Substitutions in a minibinder against RecR

The target is recombination protein RecR from Fibrobacteraceae.

Target sequence: MNAEPQSLVTLIGEFASLPGIGQKTARRLAYHILSKRKDDVERFADNLISAVTKVHHCPNCFAFTDEEICETCKGRTGAKSICVVEKSSDIIPFERSGVHKGLYFVLGGVISPLDGIGPEQLHLPLLVKRIQDEGIEELVLALGSSPEADSTALMIDRMLQNTSVKRTRLARGIPMGSELEFVDEVTMLRAFEGRVSL

Starting binder sequence: NRYRRRFRRYLLRYAREMGVPISEREVEEFLDFFMKLGAYLMGVRGEKEITPELLREFDELVEVKGRVYLMELAKAAAARQ

All structures and changes in binding described here are computed, and none has been measured.

1. The Y69W substitution is predicted to be strongly deleterious relative to the starting design. Binder Tyr69, in helix 3, rests against Pro113 and Leu114 of the target, whereas the tryptophan mutant cannot be placed on the target with confidence. Both side chains are aromatic, so the larger indole may fit this surface poorly. The starting design remains the current lead.

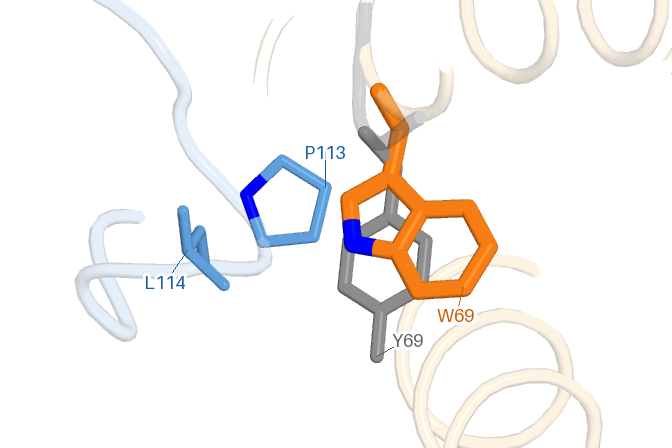
Y69W beside target Pro113 and Leu114, with the old side chain in gray, the new one in orange and target residues in blue. Each close-up shows one of several predicted models, with close polar atoms joined by dashes; the description keeps to bonds found in a majority of the models.

2. With V62L, predicted binding is stronger. Neither valine nor leucine at this helix 3 position makes a steady contact with the target, and elsewhere binder Glu72 loses its packing against target Ser112. The contacts do not explain the gain, although leucine's greater preference for helices could help the binder hold its shape. This mutant becomes the current lead.

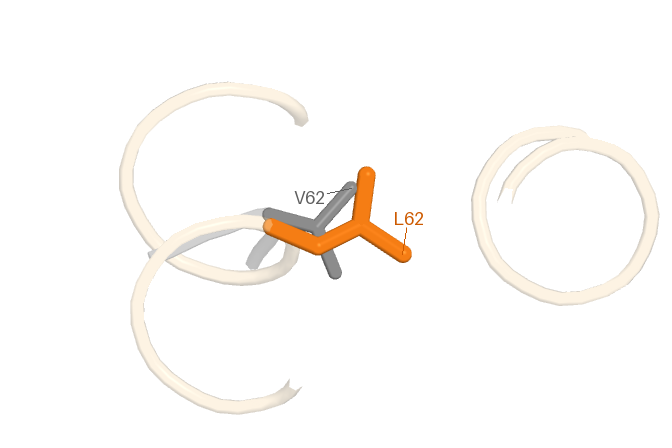
Close-up of V62L, with no target residue near enough to be drawn.

3. L37N is predicted to destabilize the complex severely. In the current lead, Leu37 of helix 2 lies against target Pro119 and Met155, but with asparagine no reliable binding mode emerges. A polar amide would give up hydrogen bonds to water with little compensation between these nonpolar side chains, which may account for the loss. Leu37 is retained.

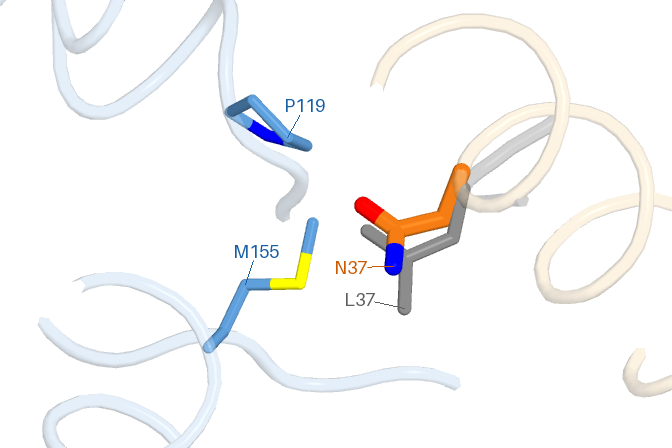
L37N overlaid on the earlier design's pose, with target Pro119 and Met155.

4. Predicted binding is much weaker for the F30K mutant. The ring of binder Phe30, in helix 2, contacts target Pro113, and replacing it leaves the binder's placement uncertain. Aromatic faces pair well with proline rings, and a flexible, charged lysine probably cannot supply an equivalent surface. The substitution is not carried forward.

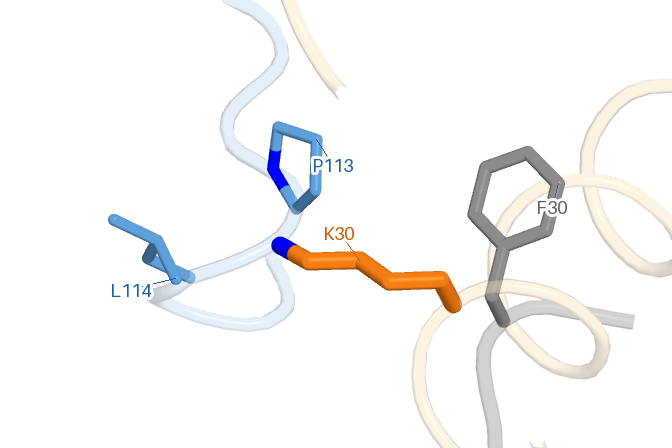
F30K shown with target Pro113 and Leu114.

5. The L73G mutant is predicted to bind far more weakly than the current lead. Binder Leu73, in helix 3, only grazes target Leu114, yet the glycine mutant has no well-defined bound arrangement. So small a contact hardly explains the effect. Glycine removes the side chain and loosens the backbone, so the cost may lie in the binder's own structure. Leu73 stays.

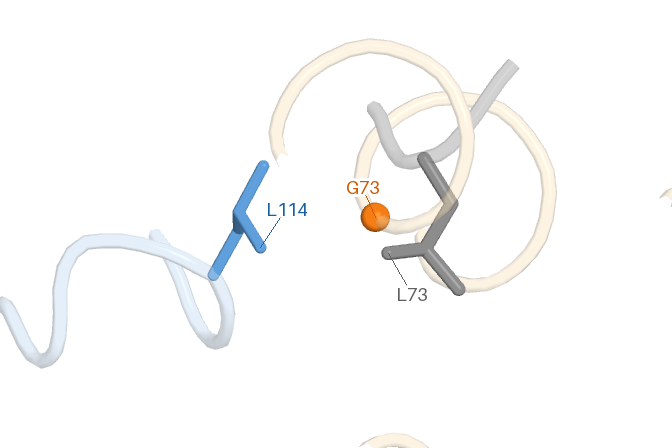
L73G superimposed on the earlier design's pose, near target Leu114.

6. L37A is predicted to be highly deleterious and is discarded. Where the binder's leucine reaches target Pro119 and Met155, alanine gives no dependable model of the complex. Alanine is nonpolar and favors helices, but it is short. Taken with L37N, this suggests that the site needs both hydrophobic character and enough bulk to span the gap to the target.

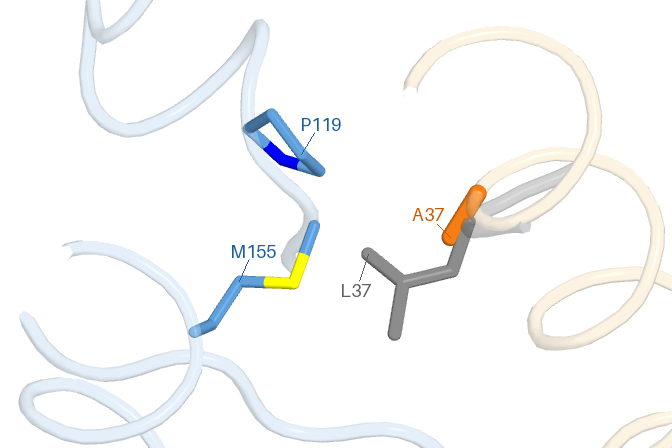
L37A placed on the earlier design's pose, beside target Pro119 and Met155.

7. E72Q is predicted to stabilize the complex. Binder Glu72, in helix 3, hydrogen-bonds to target Ser112 and the backbone of Leu114 and also leans on Leu114, but it sits near the negative charge of target Glu148. Glutamine keeps both hydrogen bonds and the packing while carrying no charge, so relief of repulsion is the likely source of the gain. The current lead now carries V62L/E72Q.

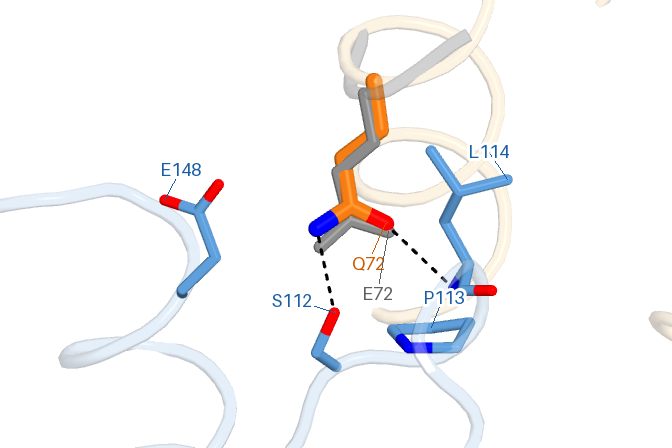
E72Q among target Ser112, Pro113, Leu114 and Glu148.

8. For R45E, predicted binding is far weaker. Binder Arg45, in helix 2, hydrogen-bonds to the backbone of target Arg158 and lies along Met159, while the mutant cannot be positioned reliably. Glutamate is shorter and cannot donate a hydrogen bond to a backbone carbonyl, so it plausibly fills neither role. The current lead keeps its arginine.

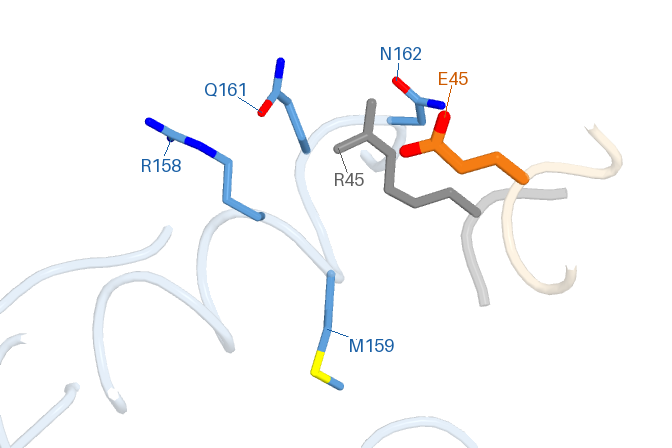
R45E overlaid on the earlier design's pose, with target Arg158, Met159, Gln161 and Asn162.

9. The V68L substitution is predicted to be deleterious. Binder Val68, in helix 3, sits against target Pro147 and Glu148, and leucine keeps both contacts while also reaching Pro113. In addition, binder Glu57 gains packing with target Arg158, and binder Gln72 a hydrogen bond to target Glu148. These additions do not explain the decline, though the larger side chain may be harder to accommodate. Val68 is kept.

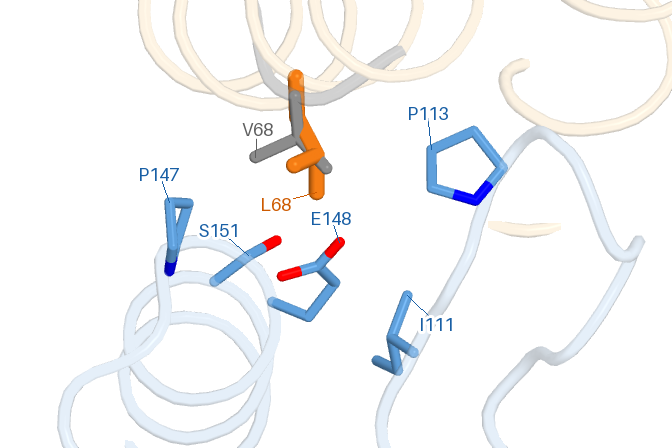
V68L with target Ile111, Pro113, Pro147, Glu148 and Ser151.

10. A large destabilization of the complex is predicted for L73W. The binder's leucine makes only glancing contact with target Leu114, and with tryptophan the bound arrangement becomes uncertain. Since both removing and greatly enlarging this side chain are costly, its size and shape may matter for local packing. The current lead is unchanged.

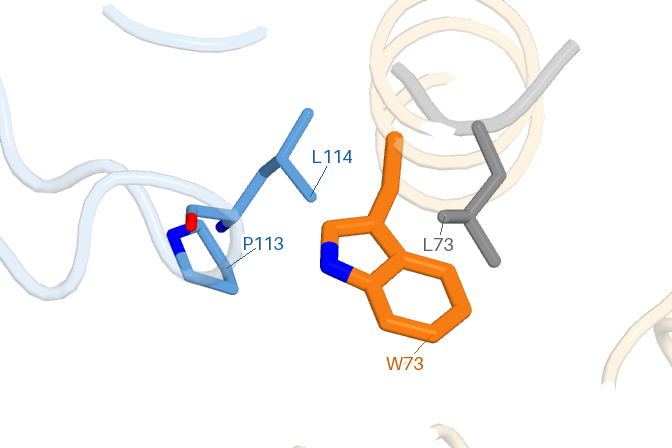
L73W set on the earlier design's pose, next to target Pro113 and Leu114.

11. F33R makes predicted binding much weaker. Binder Phe33, in helix 2, covers a largely looped stretch of the target comprising Ile111, Ser112, Pro113, Gly116, Ile117 and Gly118. No trustworthy placement is found with arginine. The glycines leave backbone exposed for a flat ring to lie on, and burying a charge there is probably unfavorable. Phe33 is retained.

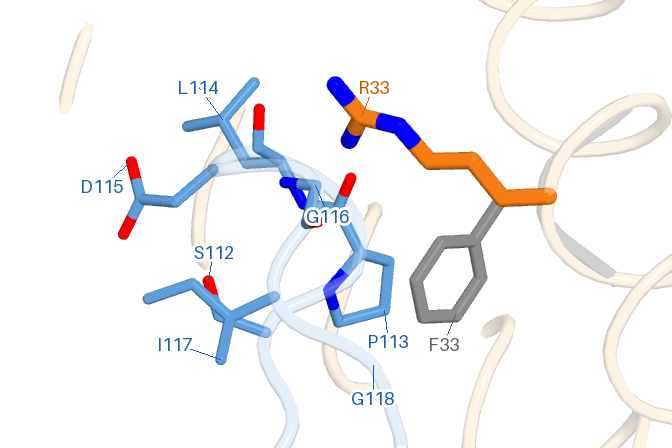
F33R overlaid on the earlier design's pose, along target Ser112 through Gly118.

12. V68Q is predicted to destabilize the complex. Unlike valine, the binder's glutamine hydrogen-bonds to target Ser151 and the backbone of Ile111 and touches Pro113. It keeps the contact with Glu148 but loses Pro147. Binder Met71 also loses target Pro147, while binder Glu57 gains packing with target Arg158. The new hydrogen bonds may not repay the cost of burying an amide, and both substitutions at position 68 are consistent with a preference for the compact valine, which stays.

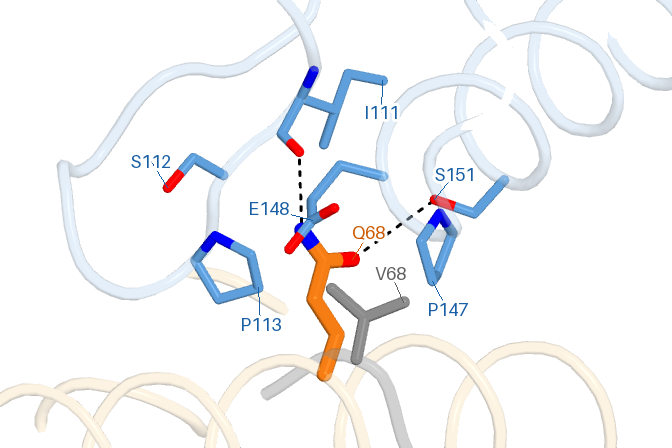
V68Q with target Ile111, Pro113, Pro147, Glu148 and Ser151.

13. The L41K substitution is predicted to be severely deleterious. Binder Leu41, in helix 2, nestles among Met155, Arg158 and Met159 on a target helix, whereas the lysine mutant yields no convincing complex. Lysine would bring a positive charge next to two methionines and an arginine, likely adding repulsion to the loss of hydrophobic packing. It is not adopted.

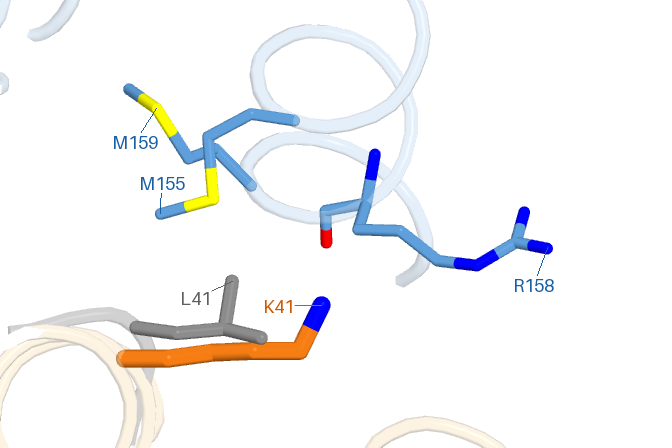
L41K placed on the earlier design's pose, with target Met155, Arg158 and Met159.

14. Predicted binding is weaker with L73K. Lysine brushes target Leu114 just as leucine does, but the adjacent binder residue, Gln72, loses its hydrogen bond to the Leu114 backbone. Position 73 may therefore influence how this part of helix 3 sits against the target, despite making little contact itself. The current lead stands.

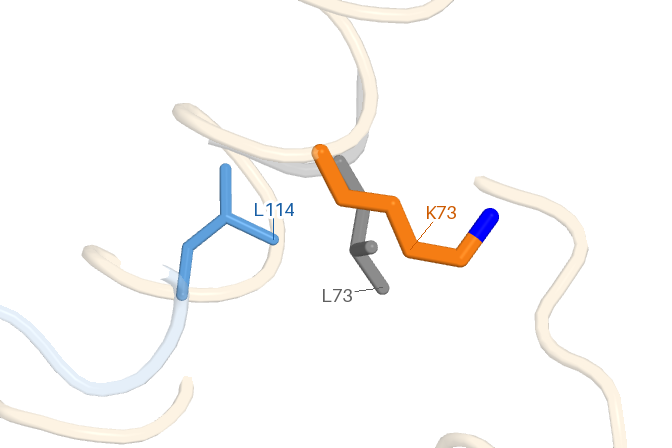
Close-up of L73K and target Leu114.

15. L73Y is predicted to destabilize the complex greatly and is set aside. Tyrosine, like leucine, has only marginal contact with target Leu114. However, binder Gln72 again loses its hydrogen bond to that residue's backbone, and binder Phe33 no longer touches target Ser112. The rigid ring may displace nearby parts of the interface, in keeping with the result for tryptophan.

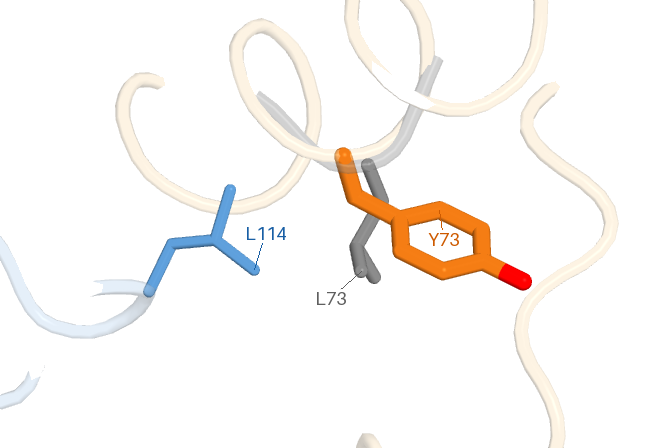
L73Y shown next to target Leu114.

16. The L73I mutant has weaker predicted binding than the current lead. The light touch of leucine on target Leu114 gives way to no persistent target contact, a small change that does not readily explain the result. Isoleucine matches leucine in size but branches closer to the backbone, so shape or helix preference may be responsible. Leucine is kept over all five replacements.

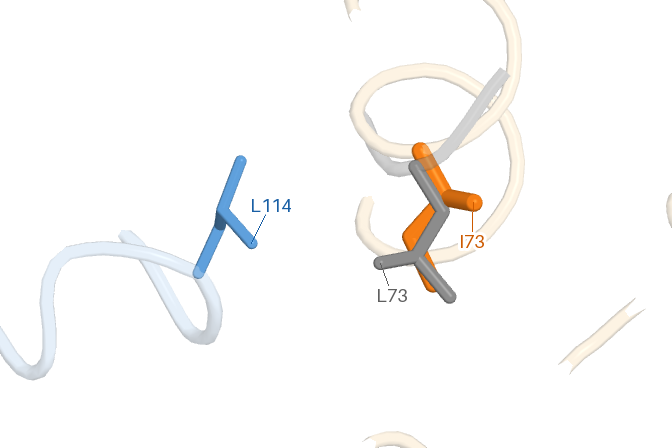
Close-up of L73I with target Leu114.

17. R45F is predicted to be strongly deleterious. The binder's arginine both packs against target Met159 and hydrogen-bonds to the Arg158 backbone, and with phenylalanine the binding mode is unresolved. An aromatic ring could in principle pack with methionine but, like glutamate, offers no hydrogen-bond donor. Both results suggest a need for a long side chain with a donor at its tip, and Arg45 remains.

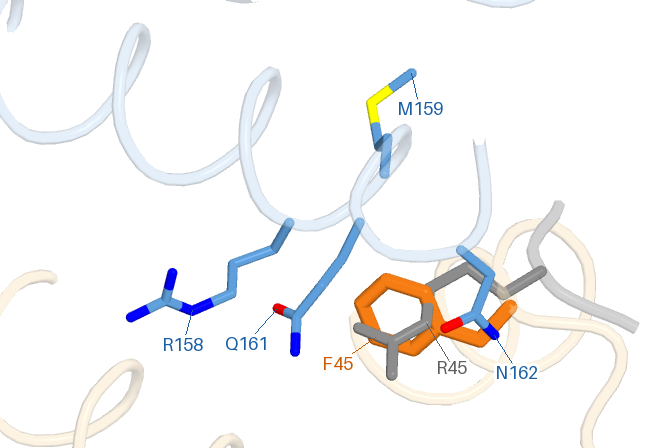
R45F superimposed on the earlier design's pose, with target Arg158, Met159, Gln161 and Asn162.

18. The K65F substitution is predicted to be beneficial. Binder Lys65, in helix 3, hydrogen-bonds to the side chain and backbone of target Ser151, whereas phenylalanine packs against Ile111, Ser151 and Met155. Elsewhere, binder Val68 gains contact with target Pro113 and binder Gln72 gains a hydrogen bond to target Glu148, while binder Phe33 loses target Ile117 and Gly118. Filling a largely nonpolar site with a ring probably outweighs hydrogen bonds that require a charge at the interface. The mutant becomes the current lead.

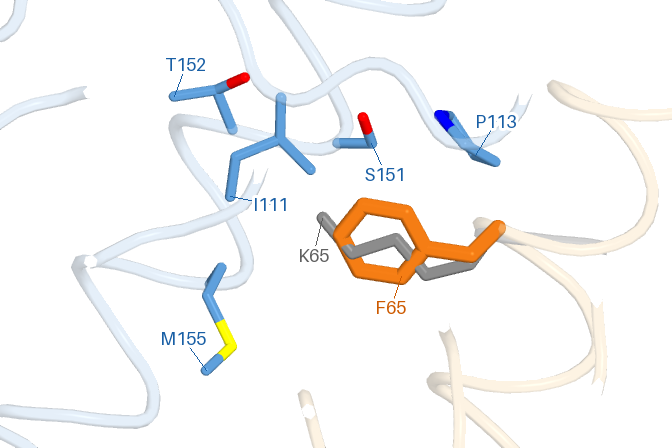
K65F among target Ile111, Pro113, Ser151, Thr152 and Met155.

The best design overall is V62L/E72Q/K65F. Its predicted binding is much stronger than that of the starting design, and its interface is modelled with confidence.

Final binder sequence: NRYRRRFRRYLLRYAREMGVPISEREVEEFLDFFMKLGAYLMGVRGEKEITPELLREFDELLEVFGRVYLMQLAKAAAARQ

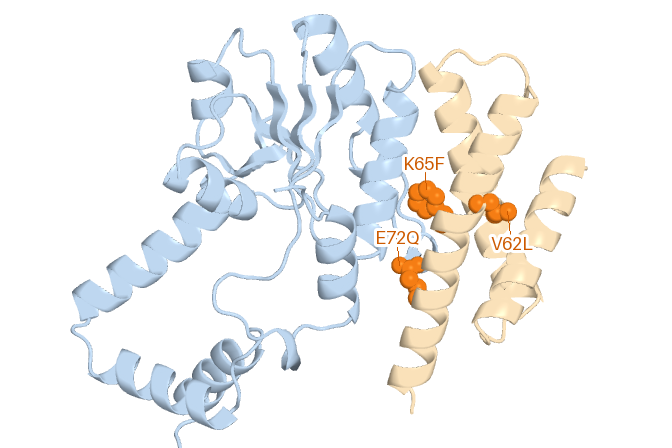
The whole final complex, with the target in pale blue, the binder in pale orange and the side chains changed by V62L/E72Q/K65F as orange spheres.

The predictions favor a binder that presents a mostly hydrophobic face across two helices. On helix 2, the aromatic rings of Phe30 and Phe33 cover target Pro113 and its adjoining loops, while Leu37 and Leu41 supply nonpolar bulk against the target patch formed by Pro119, Met155 and Met159. Binder Arg45 adds a long hydrogen-bond donor that reaches the backbone of target Arg158.

On helix 3, the favored residues are a phenylalanine at 65 against target Ile111, Ser151 and Met155, a compact valine at 68 beside target Pro147, and a tyrosine at 69 on target Pro113 and Leu114. A neutral glutamine at 72 suits hydrogen bonding to target Ser112, Glu148 and the Leu114 backbone. Leucine is preferred at binder positions 62 and 73 despite little or no target contact. Binder Tyr40, Val44, Leu61, Val64 and Met71 extend the packing, and binder Glu57 and Glu60 form salt bridges with target Arg158, but no mutant tests their importance.

The predictions disfavor positive charge at binder positions 30, 33 and 41, a small or polar residue at 37, loss of the donor at 45, larger side chains at 68 and 69, replacement of Leu73, and an acidic residue at 72 near target Glu148. Extra contacts alone do not ensure stronger predicted binding, which appears to depend more on matching each side chain's size and polarity to its site.